User: The target is pyridinium-3,5-biscarboxylic acid mononucleotide sulfurtransferase from Clostridia, possibly a single domain: MVEKAEQFLMDLGFRQLRVRHHDEIARIEVAPEDRAKFFDLELMDKVGKEFKSIGFKYVTLDIIGYRTGSMNEVLSEKEKTI

The starting antibody Fv, with heavy (HC) and light (LC) chains each numbered sequentially: VH: QVQLVQSGAEVKKPGASVKVSCKASGYTFTTGQMNWMRQAPGQGLEWMGWIVRLLGKPTYADKFQGRVTFTLDTSISTAYMELSRLRSDDTAVYYCARFGFTSSGEPNSYWGQGTLVTVSS VL: DVVMTQSPLSLPVTLGQPASISCRSSQSVLGFNEKNFLHWYLQKPGQSPQLLIYLASNRASGVPDRFSGSGSGTDFTLKISRVEAEDVGVYYCMQDLHRPPTFGQGTKLEIK

The two are predicted to dock like this:
């Protein structure tokens, strides 16, 4: 599922990307500079339809985008700023 | 079966423009991704830029910014590259190419046959 | 721009012998999804390039199993286990993780 979803996004021209599988939810992570491209309703509809046909029930975009490093690294960065 | 068929060879004088067409068949062109490369005689491949309909305006390599224009006509599944103010060092074979995947997840890297553009006085 | 460096640039090989081509990138081509956006093409004489290997190690459809790709990050290798006459041409590595996509200089494979 994840492999096919990422390949679909690569066919659209995305490269720095990841799709995370959270039970029945797809969470799309793209480079921060690519997030704005998802503000196109035609793109949203095509991505949503394709991901549902792959088997995801819910399709979401991570609004922060991909953060470099592990989950622990991301938590450490946020803890430093608080 | 996917094919990219380019327009024929052209001979141009310095200062002129050239417009190369690239017609796709055998797949749906609705997402519209197309790359343009060139290869000068005896040289390697050089990326000129790309156009992806759903991702906004074309991206041009810095070297060609201001001289090249990419367009798509999705109604006839055709991409165009226009290069203006031609110089003799623009003599090259120009390729259109798709770097992507099918809906089944197989790679679909396809190249046109190439269009020789010769710029000479 | 990411510089792709191939070696050797000229590769004469005896028929039936192995061949190996190296490609090094000036930046990692390992994407967020842990895939290497490094691809190998063969341009046979008089033809346009054709895809051999995608994402570092996957053979494209119709490519014989004597071709294999390996490597990660910045260092990549294309291997041909037994060179055949039809393998003659120029081999390019290409990365498309970073914009702009960039190609190596090419490796010309010839039969001795």

Advisor: All structures and binding changes here are computed predictions, not observations.

User: How would HC G100L with LC L97K change the binder's engagement with the target?

Advisor: It greatly weakens predicted engagement. LC L97 in CDR-L3 rests against target R15 and Q16, while HC G100 in CDR-H3 grazes target D11. Lysine beside R15 may be repelled, but the variant has no reliable pose, and either swap could be responsible. The starting design remains the reference.

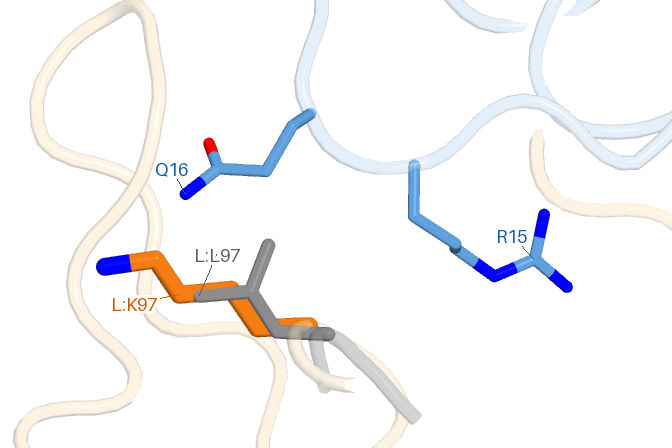
LC L97K overlaid on the earlier pose near target R15 and Q16, with the old side chain gray, the new orange and target residues blue. The close-ups each come from a single predicted structure, whose polar contacts are dashed; the discussion ignores those that don't recur across predictions.

User: Would you expect LC G31L with LC F32P to loosen the binder's hold?

Advisor: Yes, the modelled hold loosens. In CDR-L1, G31 only brushes target Q16, but F32 packs against target Q16, L17, A31 and Y66 and makes backbone hydrogen bonds with Q16 and R18. Proline could disrupt that arrangement, though the new pose is uncertain.

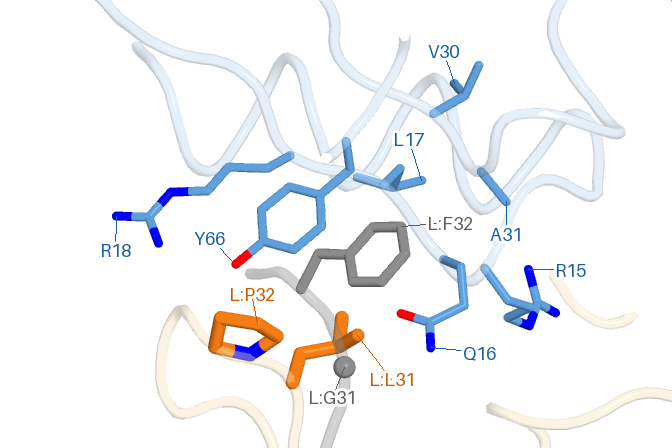
LC F32P and G31L overlaid on the earlier pose near target Q16, L17, R18 and Y66.

User: Say whether LC F32Y with LC D96G raises binding.

Advisor: It doesn't; predicted binding falls sharply, leaving no dependable pose. Glycine cannot keep the salt bridge from LC D96 in CDR-L3 to target R15, a plausible cost, though the added hydroxyl at LC 32 may also matter.

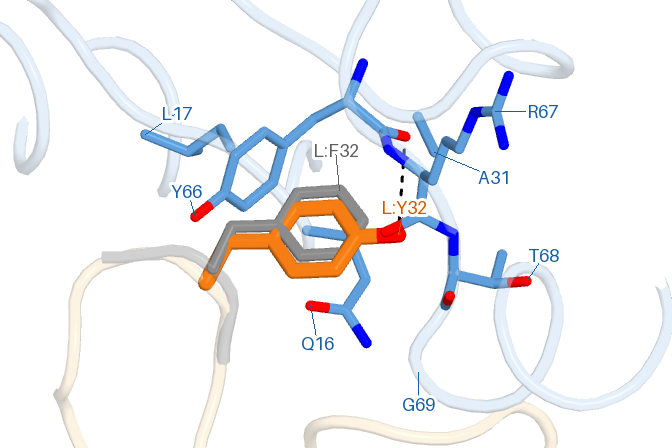
LC F32Y with target Q16, L17, A31 and Y66.

User: Suppose HC S104I and LC G31L were present. Would this be a poorer binder?

Advisor: Yes, a far poorer one is predicted. HC S104 in CDR-H3 has no stable contact and LC G31 hardly any, so contacts don't explain it, and no clear pose emerges.

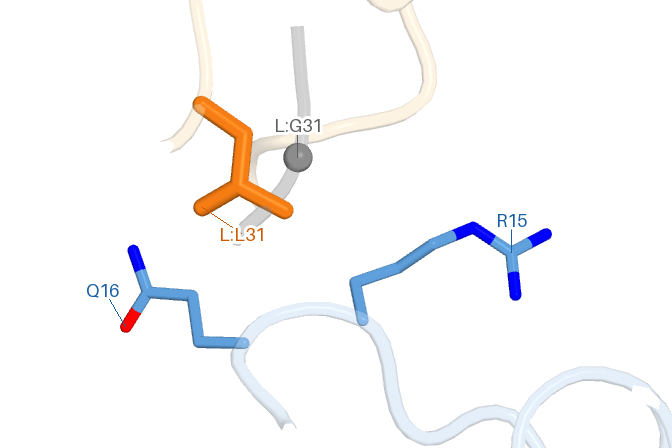
LC G31L beside target R15 and Q16.

User: What does HC L54Y with HC F101N do to affinity?

Advisor: Nothing meaningful; computed affinity holds about steady. In CDR-H2, Y54 keeps leucine's packing against target E42, L43 and K46 and adds L12. In CDR-H3, N101 gives up packing against target Q7 and M10 and a backbone hydrogen bond with D11, while HC G105 loses its bond to target Q7. Gains and losses may cancel, and neither swap is kept.

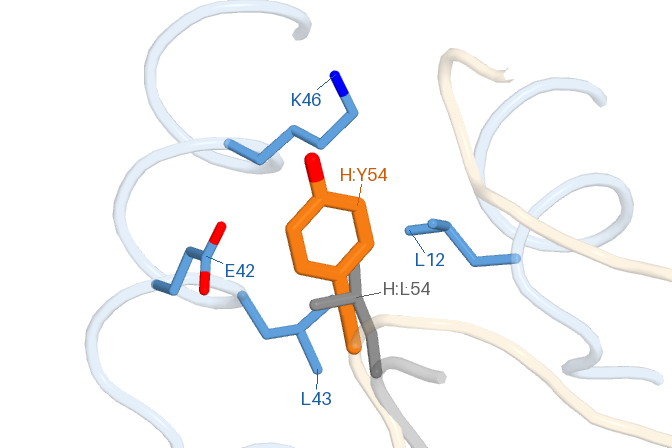
HC L54Y with target L12, E42, L43 and K46.

User: Is the binder improved by HC Q33R with HC R98E?

Advisor: It appears not; predicted binding worsens greatly. HC Q33 in CDR-H1 hydrogen-bonds to the backbone of target D11, and HC R98 in CDR-H3 forms a salt bridge with that aspartate. Glutamate could turn attraction into repulsion, but there is no trustworthy pose to confirm it.

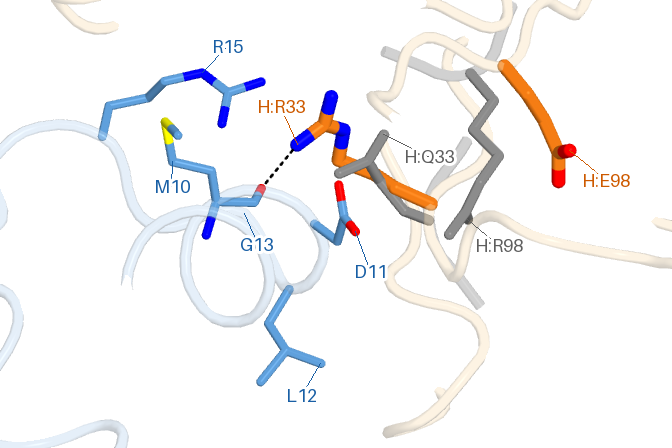
HC Q33R and R98E near target D11, L12 and G13.

User: How would HC Q33L alone change engagement?

Advisor: It strengthens predicted engagement and becomes the reference. Leucine trades the hydrogen bond for packing against target D11 and G13. HC V52 now meets target L12, and HC L54 leaves target E42 and gains F8 and L12. The salt bridges from HC R53 to target E42 and HC R98 to target D11 disappear, suggesting that nonpolar packing outweighs them here.

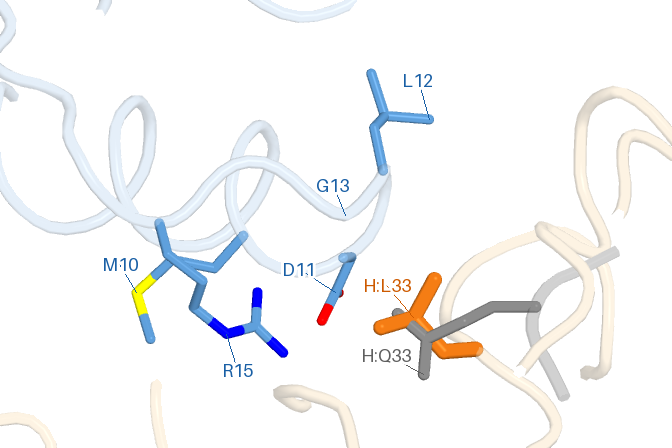
HC Q33L near target D11, L12 and G13.

User: Would you expect LC D96I to loosen the hold?

Advisor: Yes, the predicted hold loosens drastically, with no settled pose. Isoleucine cannot pair with the charge of target R15, and since this swap comes alone, it points to the aspartate's importance.

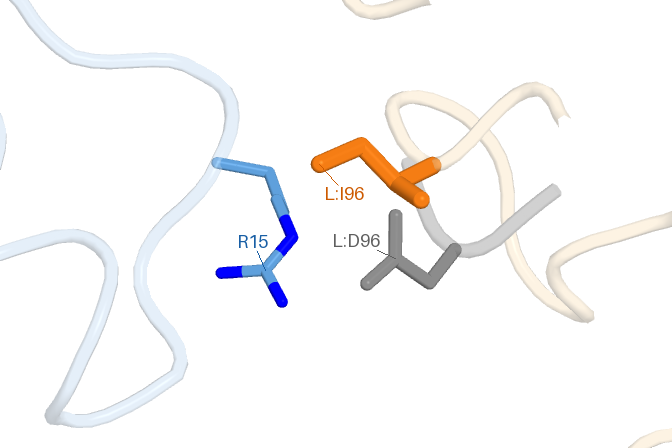
LC D96I beside target R15.

User: Say whether HC L33W raises binding.

Advisor: It doesn't; it lowers modelled binding. Tryptophan packs against target G13 but no longer D11, and the pose shifts. Some polar contacts return, including HC R98 with target D11, but HC W50, V52 and L54 lose target G13, L12 and F8 respectively. The ring is probably too bulky.

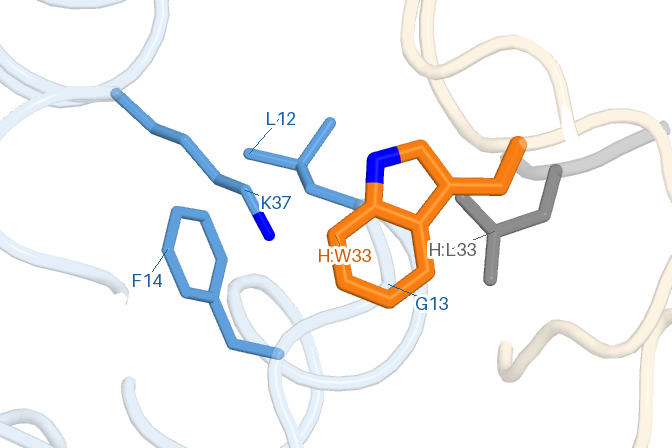
HC L33W near target L12, G13 and F14, with the old binder overlaid on the new pose.

User: Suppose HC F101W and LC D96I were present. Would this be a poorer binder?

Advisor: Yes, it is predicted to be poorer. HC W101 lies against target Q7, M10 and D11, without the earlier backbone hydrogen bond. LC I96 replaces the salt bridge to target R15 with a backbone hydrogen bond, and LC N33 loses packing against target E6 and R18. Given its effect alone, LC D96I is the likelier cause.

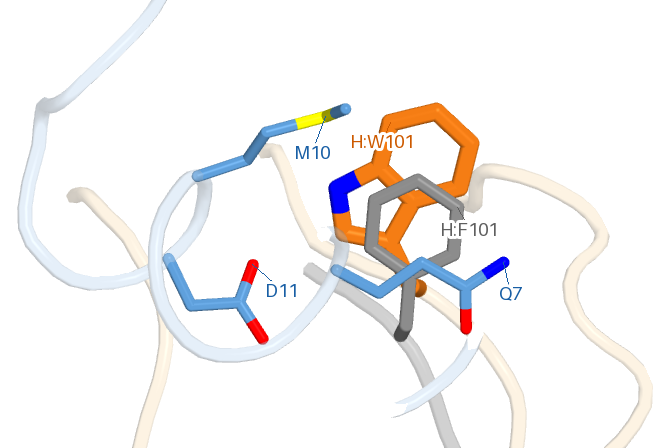
HC F101W with target Q7, M10 and D11.

User: What does HC G32Y with HC G100R do to affinity?

Advisor: It lowers computed affinity. Both glycines only skim target D11; both replacements press against it, and arginine adds a salt bridge. However, HC L33, V52 and L54 lose target D11, L12 and F8 respectively, so crowding around D11 may displace more useful packing.

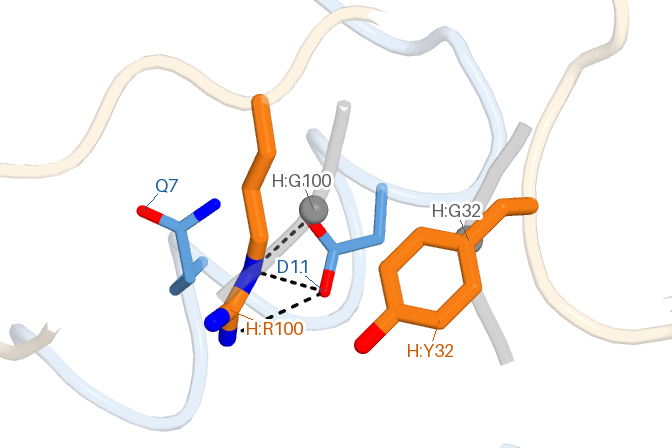
HC G100R and G32Y near target Q7 and D11.

User: Is the binder improved by HC G32R?

Advisor: It appears not; predicted binding worsens. This CDR-H1 position still scarcely reaches target D11, and HC L33, V52 and L54 lose the same contacts as in the previous step. HC R53 regains its salt bridge to target E42, apparently without making up the loss.

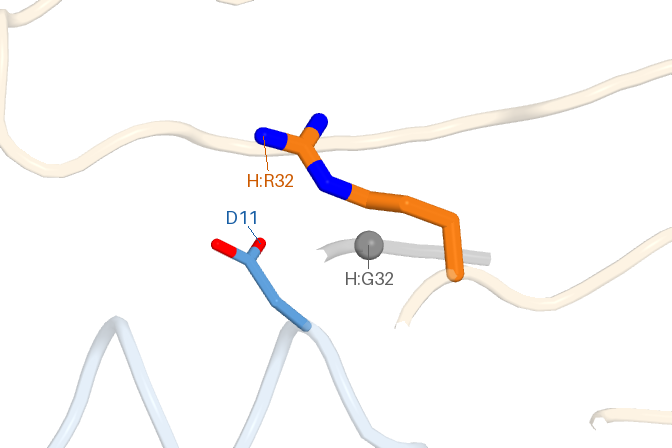
HC G32R beside target D11.

User: How would HC G32N with LC F32V change engagement?

Advisor: It weakens modelled engagement. HC N32 merely brushes target L12. LC V32 retains the backbone hydrogen bonds but misses target V30 and A31, which the reference's phenylalanine reaches. HC L54 also loses target F8, and HC L55 loses target E42 and K46. Either swap could contribute.

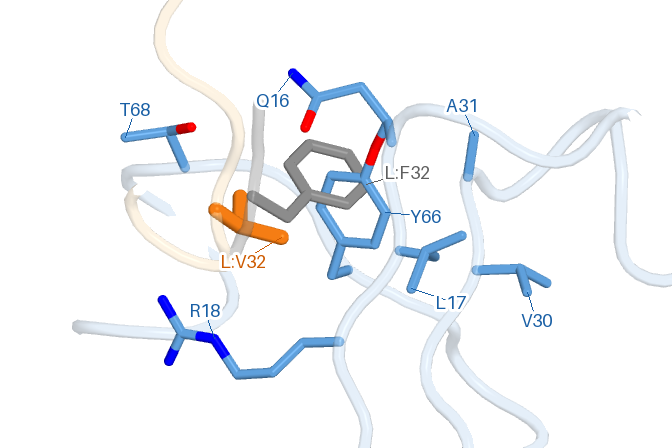
LC F32V with target Q16, V30, A31 and Y66.

User: Would you expect HC W50S with LC F32T to loosen the hold?

Advisor: Yes, the expected hold is much looser. Serine in CDR-H2 abandons tryptophan's packing against target G13 and R15. LC T32 hydrogen-bonds to target Q16 and L17 but no longer packs against L17, V30 or A31. Small polar groups seem poor substitutes for these rings, though their effects aren't separated.

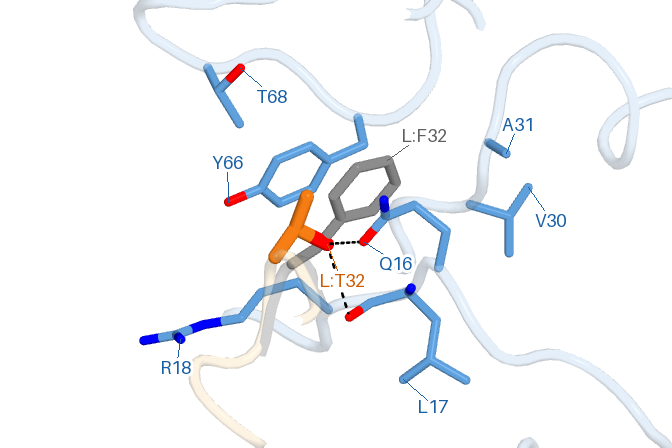
LC F32T with target Q16, L17 and Y66.

User: Say whether HC R53L with HC F101W raises binding.

Advisor: It does in the prediction, and both swaps join the reference. HC 53 in CDR-H2 has no lasting contact before or after, and HC W101 keeps phenylalanine's packing against target Q7 and M10 and its backbone hydrogen bond with D11. The larger ring might cover that helix better, but the contacts neither explain the gain nor single out a swap.

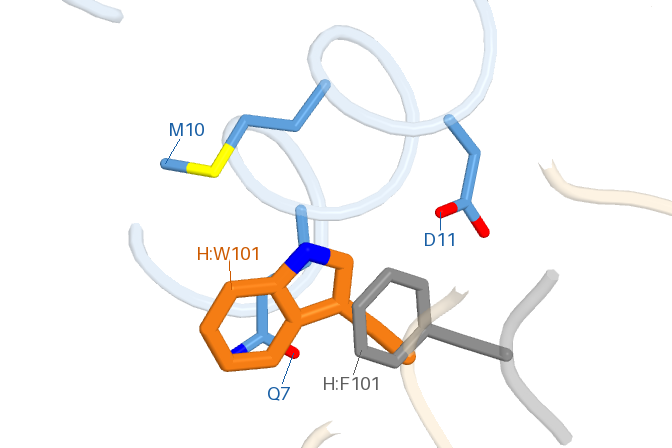
HC F101W beside target Q7, M10 and D11.

User: Suppose HC G105S and LC D96W were present. Would this be a poorer binder?

Advisor: Yes, a much poorer one, as modelled. In CDR-H3, S105 loses glycine's backbone hydrogen bond with target Q7. LC W96 leans on target R15 but cannot form the salt bridge, which fits the other setbacks at that position.

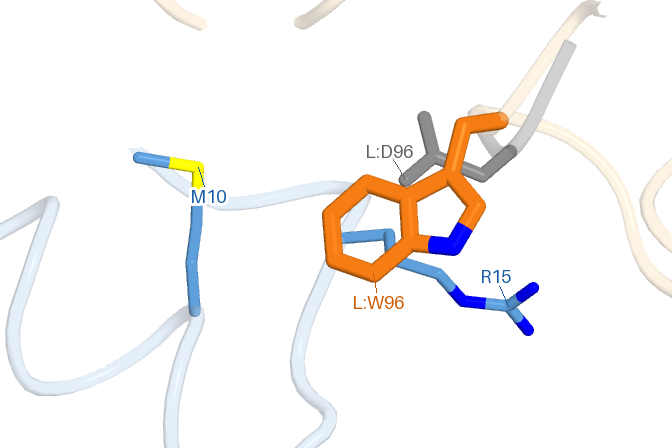
LC D96W with target M10 and R15.

User: What does HC P107Y with LC E34G do to affinity?

Advisor: It raises predicted affinity, and both swaps are kept. HC 107 in CDR-H3 goes from no stable contact to grazing target R15, LC 34 in CDR-L1 loses its salt bridge with target R18, and HC W101 gains packing against target D11. The loops may settle differently, but the swaps' own contacts don't explain the gain.

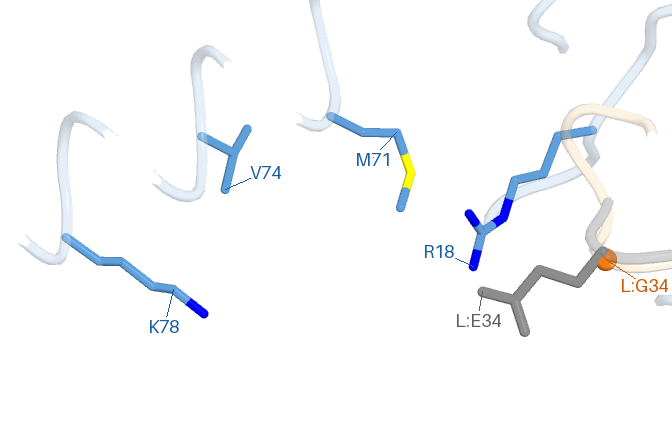
LC E34G with target R18, M71, V74 and K78.

User: Which design is best overall, and what does this target want?

Advisor: The best carries HC Q33L, R53L, F101W and P107Y with LC E34G. It has a confidently modelled interface and is predicted to bind far better than the start: VH: QVQLVQSGAEVKKPGASVKVSCKASGYTFTTGLMNWMRQAPGQGLEWMGWIVLLLGKPTYADKFQGRVTFTLDTSISTAYMELSRLRSDDTAVYYCARFGWTSSGEYNSYWGQGTLVTVSS VL: DVVMTQSPLSLPVTLGQPASISCRSSQSVLGFNGKNFLHWYLQKPGQSPQLLIYLASNRASGVPDRFSGSGSGTDFTLKISRVEAEDVGVYYCMQDLHRPPTFGQGTKLEIK

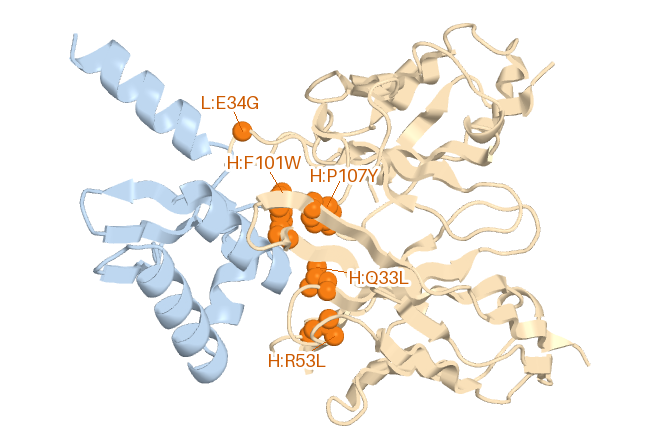
The final complex, with the target pale blue, the binder pale orange and side chains that differ from the start as orange spheres.

The predictions favor nonpolar packing along target Q7 to G13: a medium-sized leucine at HC 33, tryptophans at HC 50 and 101, and hydrophobic side chains at HC 52 and 54. Alongside, HC L55 covers target E42, L43 and K46. They also favor phenylalanine at LC 32, against target Q16, L17, A31 and Y66, and aspartate at LC 96 to pair with target R15. Other salt bridges, from HC R53, HC R98 and LC E34, appear dispensable.

They argue against removing the charge at LC 96, shrinking LC F32 or HC W50, placing a bulky residue at HC 33, and filling in the glycines at HC 32, HC 100 or LC 31. Of those cautions, only the ones for LC 96, HC 33 and HC 32 rest on single swaps.